Substitutions in an antibody Fv modelled against a GNAT family acetyltransferase

The starting design was an antibody Fv placed against a GNAT family acetyltransferase from Eubacteriales, possibly just one domain of that protein. All structures and effects described here came from computation, and none from experiment.

Target: MTERQKNLIEKNLKAFVHNFGSIRIEKEDYGRGFYVFWPAESDSYIQYCYSIEYLDGWLYGCVQGKLRMKFTEKRECELYG

Starting design: VH: QVQLQQSDAELVKPGASVKISCKASGYTKTLYNIHWVKQKPEQGLEWIGYIKMNDGETKYNEKFKGKATLTADKSSSTAYMQLNSLTSEDSAVYFCKMTPGGYWGQGTTLTVSS VL: DIVMTQSQKFMSTSLGNRVSVTCKASQNVDDDLAWFQQKPGQSPKTLIYSASNRYSGVPDRFTGSGSGTDFTLTINNVQSEDLAEYFCQQSYEYNSTFGGGTKLEIK

Predicted complex (target, then binder):
């Protein structure tokens, strides 16, 4: 991951780690994609992201989904367990 | 646990061919690659190439084009490397390695002897 | 091909010391650099991916640093089980290449 790519996702990555704990991201061999392992020590990945922009959006979406679930927690609270 | 199990050591004569296997177990995903790496005694490591397990796409180090052929059996989670026209220069330990995850097989020793 | 140079072939140290293994690429490889540990008679074990990230189960005394062409694996508080050979590998281009290795001895 280049410095530009690290800077691009920095905000959403920090927010993800704050909300979900440690994560491990491995770059696809000779490609633009990324494998997401959560928790960081997991044996296999939970998500493939085809680009850095997709990864950034995926991290953002996870955090926004959790915040939205907390907002509706008293009514329908099942997606994040 | 994810484990890569390689086939047994081989002792072969010059000019022969050999096929080394690498079976992945304990991994539920189908989107991963198997790399092959050569290590000669008292020497460093050489990357041979990789194969994408999901579709069979390969990339080779130019040095090994024509020497190595990589194939995969997706249904058995097994990758293969065939080495042709063997010489003493092909005597080495050959490893498979999975990406993502960085798991290594135990190695397969190939001895080419007249 | 990108040449990966580990200028130190042998290093000797004492328990508890800090050692640094260096790796220099002949051209930019971004952070597409991994570090491996290989103990005698064993297969390699991946320690570091993307120049600075530890795999799970790797002790935190192992740290990777650098980007571009100059990379370092630092081992703090060296332990007896760290007796091994250490290699870097670039995966920036298809003809992926390894450094020549650095053998670490513990006095």
């Amino acid at each position: 991951m280049t410095e530009r790519q690290k800077n691009l996702i920095e905000k959403n990555l920090k927010a993800f780690v704050h909300n979900f704990g440690s994560i491990r991201i491995e770059k696809e061999d000779y490609g633009r994609g990324f494998y997401v392992f959560w928790p960081a020590e997991s044996d296999s990945y939970i998500q493939y992201c085809y680009s850095i922009e997709y990864l950034d959006g995926w991290l953002y979406g996870c955090v926004q989904g959790k915040l939205r679930m907390k907002f509706t927690e008293k009514r329908e609270c099942e997606l994040y367990g | 646990q994810v484990q890569l199990q390689q086939s047994d050591a081989e002792l072969v004569k010059p000019g022969a061919s050999v096929k080394i296997s690498c079976k992945a177990s304990g991994y539920t995903k189908t989107l991963y690659n198997i790399h092959w790496v050569k290590q000669k005694p008292e020497q460093g490591l050489e990357w041979i190439g990789y194969i994408k397990m999901n579709d069979g796409e390969t990339k080779y180090n130019e040095k090994f084009k024509g020497k190595a052929t990589l194939t995969a059996d997706k249904s058995s989670s097994t990758a293969y490397m065939q080495l042709n026209s063997l010489t003493s220069e092909d005597s080495a330990v050959y490893f498979c390695k999975m990406t993502p995850g960085g798991y290594w097989g135990q190695g397969t020793t190939l001895t080419v002897s007249s | 091909d990108i040449v990966m140079t580990q200028s130190q072939k042998f290093m000797s140290t004492s328990l508890g010391n800090r050692v640094s293994v260096t790796c220099k690429a002949s051209q930019n490889v971004d952070d597409d650099l991994a570090w491996f540990q290989q103990k005698p008679g064993q297969s390699p074990k991946t320690l570091i991916y993307s120049a600075s990230n530890r795999y799970s189960g790797v002790p935190d005394r192992f740290t990777g640093s650098g980007s571009g062409t100059d990379f370092t694996l630092t081992i703090n508080n060296v332990q007896s089980e760290d007796l091994a050979e250490y290699f870097c590998q670039q995966s920036y281009e298809y003809n992926s290449t390894f450094g020549g290795g650095t053998k670490l001895e513990i006095k």

Numbering runs sequentially along each chain. The Fv sat across several strands and loops of the target. Heavy-chain CDR-H1 lay along target Ser44 and Tyr45, with Leu31 resting on target Tyr35 and Tyr48. Heavy-chain Asn33, His35 and Thr99 hydrogen-bonded to target Asp29, while aromatic residues from both chains surrounded target Tyr30. The light chain also covered target Arg24 and Glu26 and reached the N-terminus. Each mutant was built on, and compared with, the reference, meaning the best design up to that point.

Light-chain D32A replaced a CDR-L1 aspartate that only grazed target Met1 and Lys27. The predicted affinity conferred by D32A trailed that of the reference by a wide margin. The mutant could not be placed on the target with confidence. Such light contacts did not explain the loss, though the carboxylate may have offset the charge of Lys27 or helped shape its own loop.

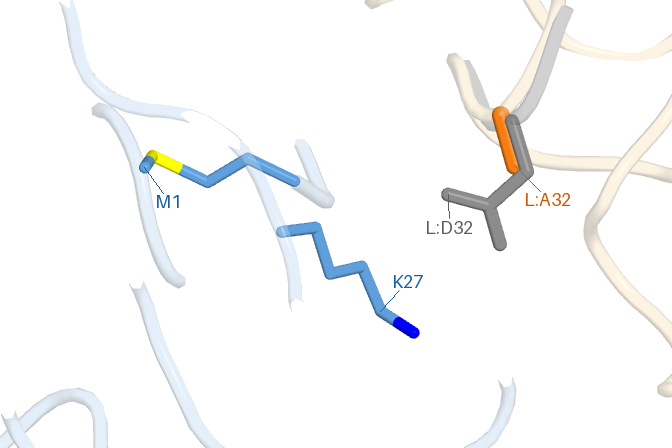
Light-chain D32A laid onto the earlier pose near target Met1 and Lys27, with the old side chain gray, the new one orange and target residues blue. Each close-up shows one of several predicted models, with close polar atoms joined by dashes; some don't hold up in repeat predictions, and the text doesn't count them.

Light-chain Y55F removed the hydroxyl from a CDR-L2 tyrosine that lay against target Arg24 and Glu26 and hydrogen-bonded to the latter. With Y55F, the modelled complex seemed more loosely bound. Phe55 made no lasting contact, and light-chain Ser56 came away from target Glu41. The ring alone apparently could not hold the tyrosine's place.

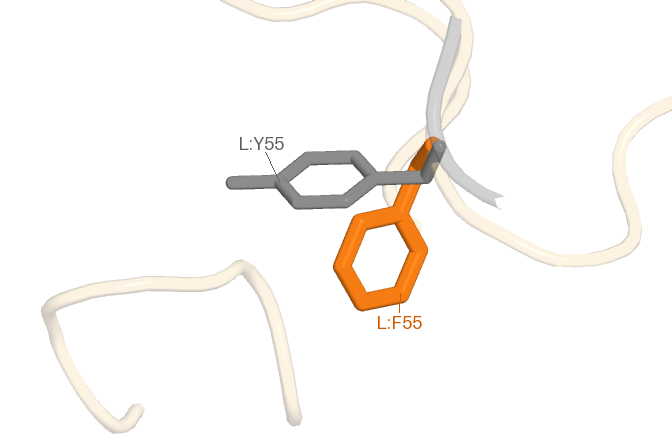
Light-chain Y55F, with the old binder laid onto the new pose and no target residue near enough to draw.

Light-chain Y55N put a short amide in place of the same ring over target Arg24 and Glu26. Introducing it brought a predicted decline in binding. Asn55 had no consistent partner, and the Fv took a different pose. Although asparagine can donate hydrogen bonds, it was probably too short to reach Glu26.

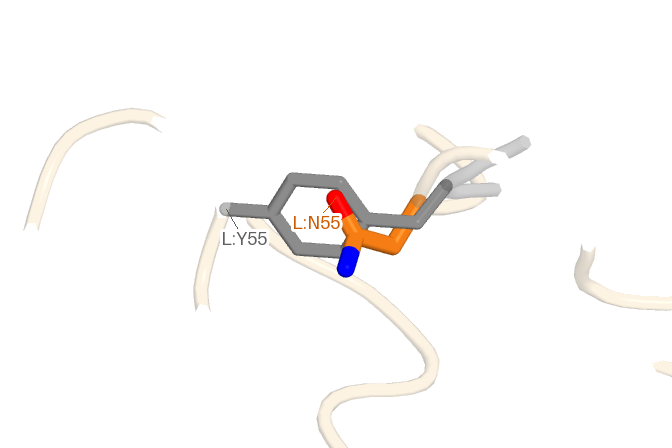
Light-chain Y55N, shown with the old binder on the new pose, where no target residue lies close enough to appear.

Light-chain Y55S exchanged that tyrosine, the partner of target Arg24 and Glu26, for a much smaller hydroxyl-bearing residue. Carrying Y55S, the Fv formed a predicted interaction that roughly matched that of the reference, which stayed in place. Ser55 also lacked a stable contact, so the tyrosine's interactions appeared dispensable in some settings. The contacts did not reveal why serine was tolerated.

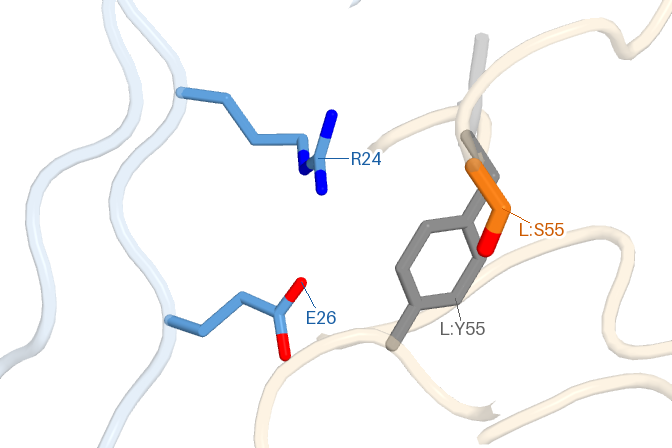
Light-chain Y55S with target Arg24 and Glu26.

Heavy-chain K29N + light-chain D31S altered both chains. Lys29, in CDR-H1, lay on target Tyr45 and hydrogen-bonded to its backbone. Asp31, in CDR-L1, rested on target Met1, bonded to its backbone and formed a salt bridge with target Lys6. The pair's computed affinity trailed that of the reference. Asn29 kept the lysine's contacts, but Ser31 merely brushed Met1. Target Asp29 lost its hydrogen bonds to heavy-chain Asn33, His35 and Thr99 and engaged light-chain Ser91 instead, while light-chain Asp32 paired with target Lys27. That exchange may have been unfavorable, but neither substitution could be singled out.

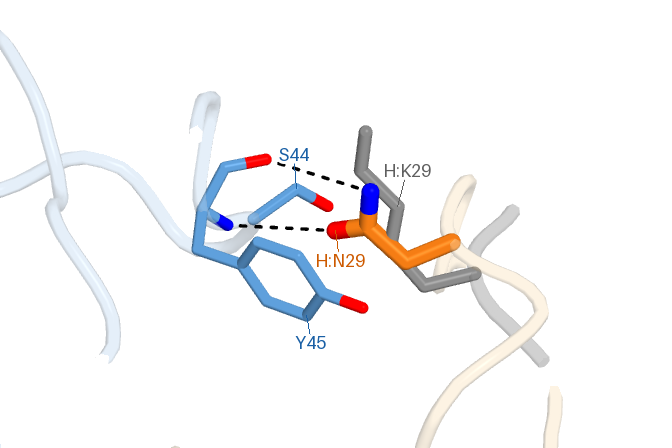
Heavy-chain K29N with target Ser44 and Tyr45.

Light-chain Y55G deleted the side chain that covered target Arg24 and Glu26. The complex was predicted to be more loosely bound. Gly55 held no steady contact, light-chain Tyr49 lifted off Arg24 and Glu26, and light-chain Asp31 no longer rested on target Met1. In this background the change seemed to loosen the light chain beyond the substituted site.

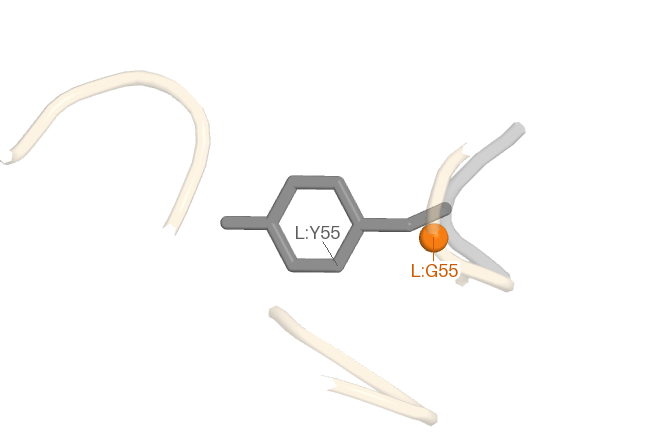
Light-chain Y55G, with the old binder placed on the new pose and no target residue within drawing range.

Heavy-chain K29F put an aromatic ring where lysine met the side chain and backbone of target Tyr45. The result was a decline in modelled binding. Phe29 still lay against Tyr45 but could not form the hydrogen bond. A rigid, nonpolar ring may have suited this site less well than a long, flexible, charged chain.

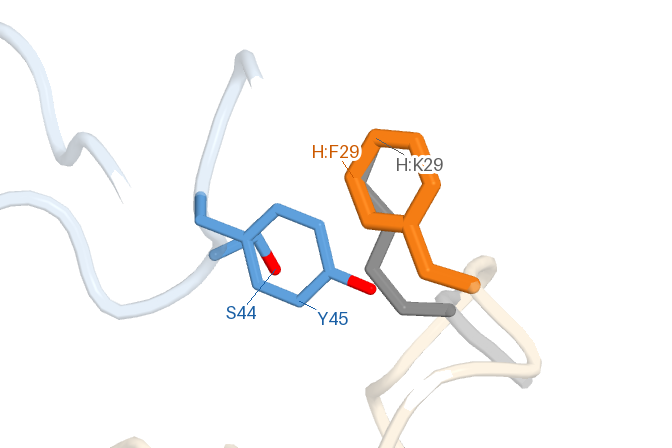
Heavy-chain K29F beside target Ser44 and Tyr45.

Light-chain D31I + Y55A replaced the aspartate that engaged target Met1 and Lys6 and the tyrosine on target Arg24 and Glu26. The predicted interaction was weaker than that of the reference. Ile31 stayed against Met1 without the hydrogen bond or salt bridge, and Ala55 found no regular partner. The missing polar contacts were a plausible cost, though the share of each substitution was unknown.

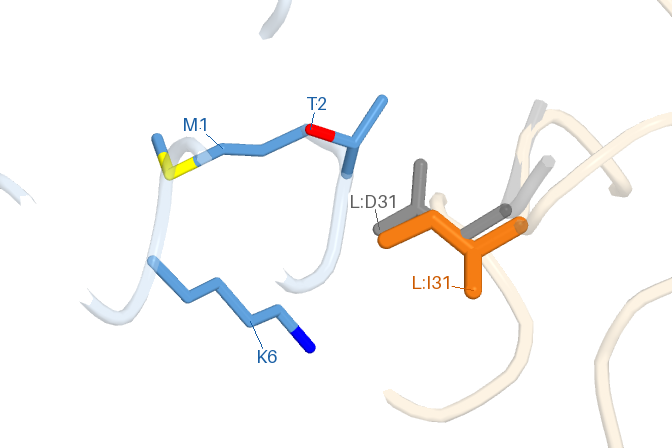
Light-chain D31I with target Met1, Thr2 and Lys6.

Light-chain D32G + S91M changed two residues with marginal contacts, Asp32 near target Met1 and Lys27, and Ser91 of CDR-L3 near target Tyr30. The expected affinity fell short of that of the reference. Gly32 lost touch with the target, and Met91 only skimmed target Asp29 and Tyr30 despite its length. The result fitted the idea that light-chain Asp32 mattered, without isolating it.

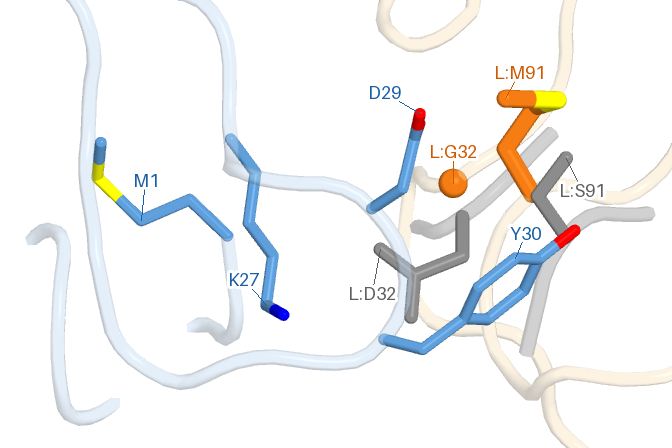
Light-chain D32G + S91M with target Met1, Lys27, Asp29 and Tyr30.

Heavy-chain P100L replaced a CDR-H3 proline nestled among target Glu26, Tyr35, Phe37 and Tyr45. With P100L, the modelled complex seemed far more loosely bound. No reliable pose emerged. Proline restrains the backbone and offers a compact ring that sits well against aromatic faces, so leucine probably disturbed the loop's shape, its fit, or both.

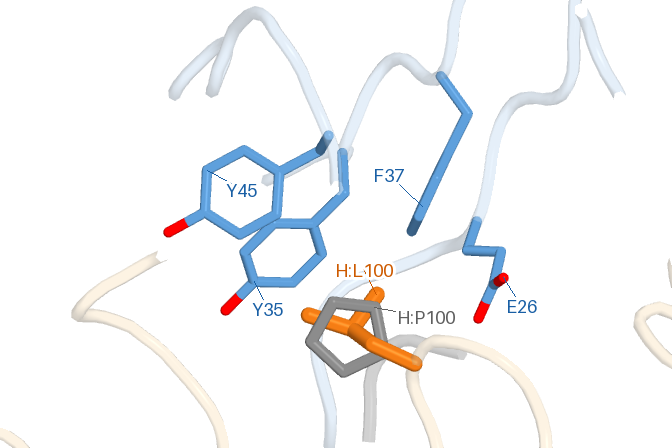
Heavy-chain P100L laid onto the earlier pose among target Glu26, Tyr35, Phe37 and Tyr45.

Heavy-chain Y50M swapped a CDR-H2 ring that leaned on target Tyr30 for a flexible thioether. It produced no clear shift in predicted binding and was not carried forward. Met50 lay against target Asp29 and Tyr30, and the backbone of light-chain Tyr94 gained a hydrogen bond to Tyr30. Nonpolar bulk seemed sufficient here, aromatic or not.

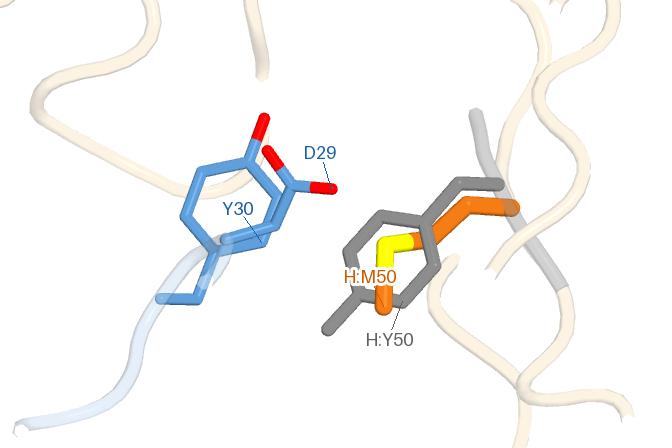
Heavy-chain Y50M with target Asp29 and Tyr30.

Heavy-chain Y27F took the hydroxyl off a CDR-H1 tyrosine that rested on target Ser44. Carrying Y27F, the Fv formed a stronger predicted interaction than the reference did, and this mutant became the new reference. Phe27 covered both Ser44 and Tyr45, although heavy-chain Lys29 gave up its hydrogen bond to the Tyr45 backbone. The hydroxyl had had no bonding partner on the target, and its removal probably let the ring settle more snugly on the loop.

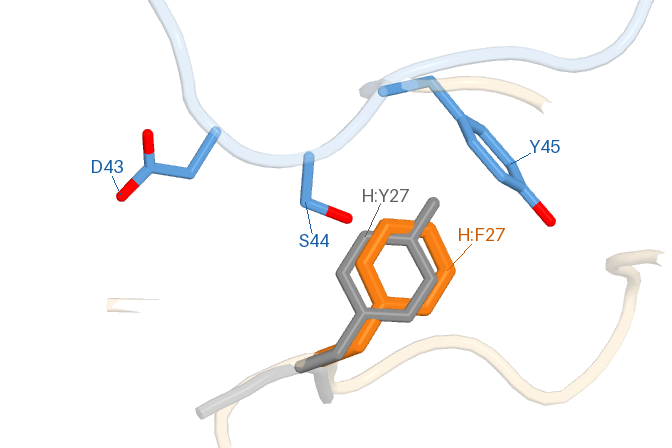
Heavy-chain Y27F with target Asp43, Ser44 and Tyr45.

Heavy-chain K29L replaced the lysine, which now simply lay on target Tyr45, with a branched hydrocarbon. Its computed affinity trailed that of the reference. Leu29 touched target Ser44 and Tyr45, but heavy-chain Phe27 lost both. The backbone of heavy-chain Thr28 bonded to Ser44, and heavy-chain Tyr103 moved its hydrogen bond from the backbone of target Asp43 to the side chain. Leucine appeared to compete with Phe27 for the same surface.

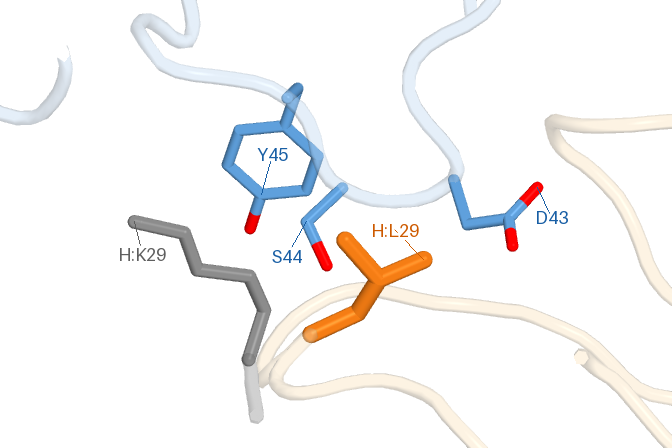
Heavy-chain K29L near target Asp43, Ser44 and Tyr45.

Light-chain S96G removed a small CDR-L3 side chain at the edge of target Tyr30. The complex was predicted to be less tightly bound. Gly96 made no persistent contact, and heavy-chain Trp47 lost its hold on Tyr30. A more flexible loop may have slackened the pocket that the two chains formed around that ring.

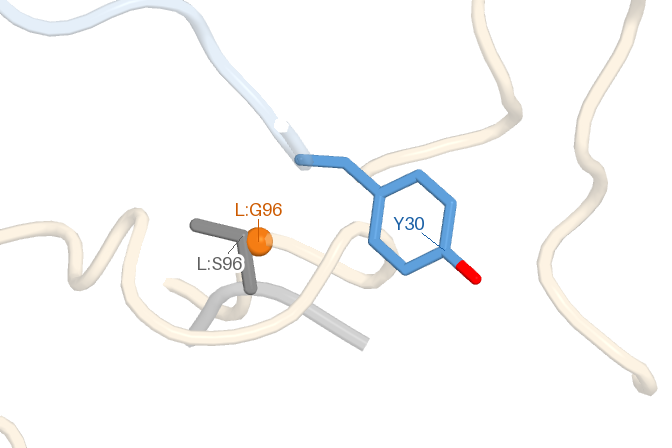
Light-chain S96G with target Tyr30.

Light-chain D31S + Y55G combined two earlier substitutions, removing the side chains that engaged target Met1 and Lys6, and target Arg24 and Glu26. Together they brought no appreciable shift in predicted binding, and the reference was kept. Ser31 only grazed Met1, and Gly55 had no firm contact. Heavy-chain Trp47 also left target Tyr30, and light-chain Ser56 left target Glu41. The contacts did not explain this tolerance, which suggested that neither replaced residue was essential once heavy-chain Phe27 was present.

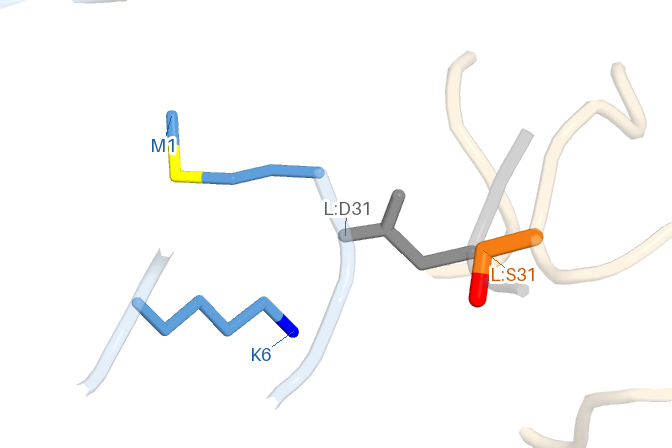
Light-chain D31S with target Met1 and Lys6.

Light-chain Y94P placed proline in CDR-L3 where a tyrosine lay against target Tyr30. The modelled interaction was stronger than that of the reference, and Y94P was carried forward alongside heavy-chain Y27F. Pro94 met the same target ring, so no new partner accounted for the gain. Proline may have stiffened the loop in a suitable shape while still giving Tyr30 a nonpolar face.

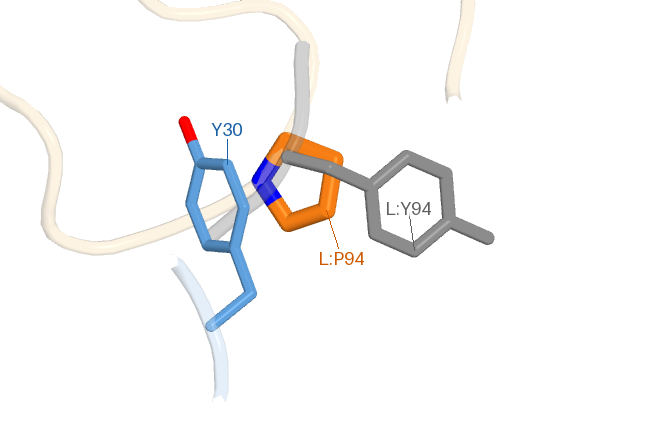
Light-chain Y94P against target Tyr30.

Light-chain E93R + N95P changed the residues flanking Pro94. Glu93 had only slight contact with target Tyr30, and Asn95 had no regular contact with the target. The pair's predicted affinity exceeded that of the reference, and both substitutions were retained. Arg93 and Pro95 merely brushed Tyr30, but the backbone of light-chain Ser96 now hydrogen-bonded to it. A reshaped loop was a likely reason, though the charge reversal and the added proline could not be judged separately.

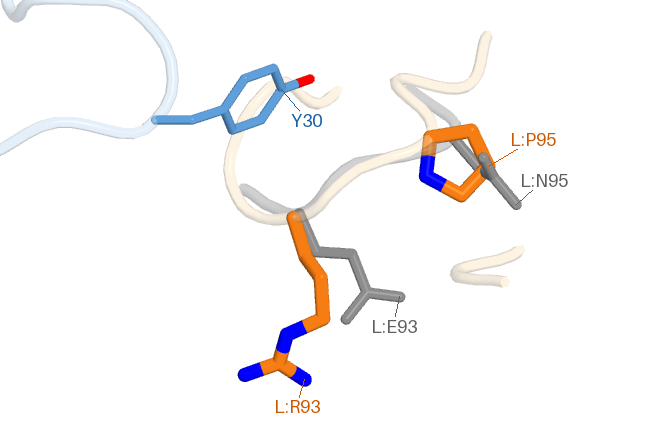
Light-chain E93R + N95P with target Tyr30.

Heavy-chain K29T put a short, branched alcohol in place of the lysine lying on target Tyr45. With K29T, the computed complex seemed more loosely bound. Thr29 both touched Tyr45 and hydrogen-bonded to it. However, heavy-chain His35 and Tyr50 no longer pressed on target Asp29, and the bond from light-chain Ser96 to target Tyr30 disappeared. The local gain seemingly came at the expense of the fit elsewhere.

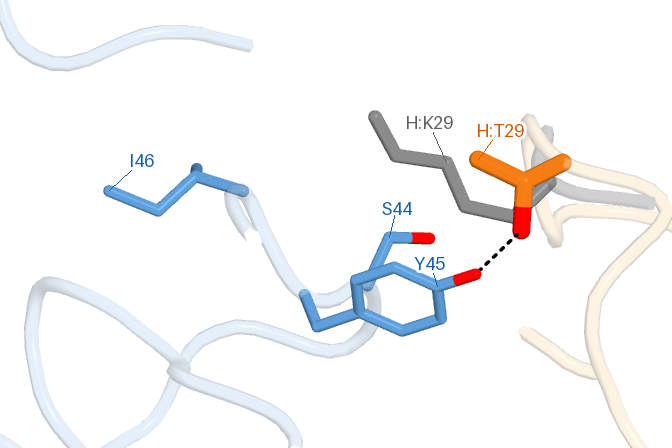
Heavy-chain K29T with target Ser44, Tyr45 and Ile46.

The best design overall carried heavy-chain Y27F and light-chain E93R + Y94P + N95P. It was predicted to bind far better than the starting design, with a confidently modelled interface.

Final design: VH: QVQLQQSDAELVKPGASVKISCKASGFTKTLYNIHWVKQKPEQGLEWIGYIKMNDGETKYNEKFKGKATLTADKSSSTAYMQLNSLTSEDSAVYFCKMTPGGYWGQGTTLTVSS VL: DIVMTQSQKFMSTSLGNRVSVTCKASQNVDDDLAWFQQKPGQSPKTLIYSASNRYSGVPDRFTGSGSGTDFTLTINNVQSEDLAEYFCQQSYRPPSTFGGGTKLEIK

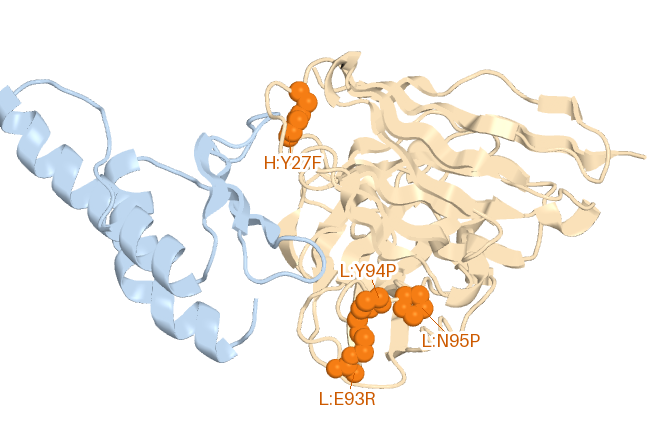
The whole final complex, with the target pale blue, the Fv pale orange and side chains that differ from the start as orange spheres.

The predictions favored a compact proline at heavy-chain position 100, set against target Glu26 and the aromatic patch of Tyr35, Phe37 and Tyr45. On target Ser44 and Tyr45 they preferred phenylalanine to tyrosine at heavy-chain 27, with lysine kept at heavy-chain 29. Heavy-chain Leu31 on target Tyr35 and Tyr48, and the hydrogen bonds from heavy-chain Asn33, His35 and Thr99 to target Asp29, persisted in the final design, although those residues were never substituted.

Around target Tyr30, the models favored nonpolar bulk at heavy-chain 50, either tyrosine or methionine, and a light-chain CDR-L3 with Pro94, the Arg93 and Pro95 pair, and Ser96. Light-chain Asp32 appeared worth keeping despite its faint contacts. Light-chain Asp31 and Tyr55 complemented the charged target residues Lys6, Arg24 and Glu26; they were sometimes replaceable, but no mutant at either position improved predicted binding. The predictions argued most strongly against leucine at heavy-chain 100 and alanine at light-chain 32, and also against glycine at light-chain 96 and the uncharged residues tried at heavy-chain 29.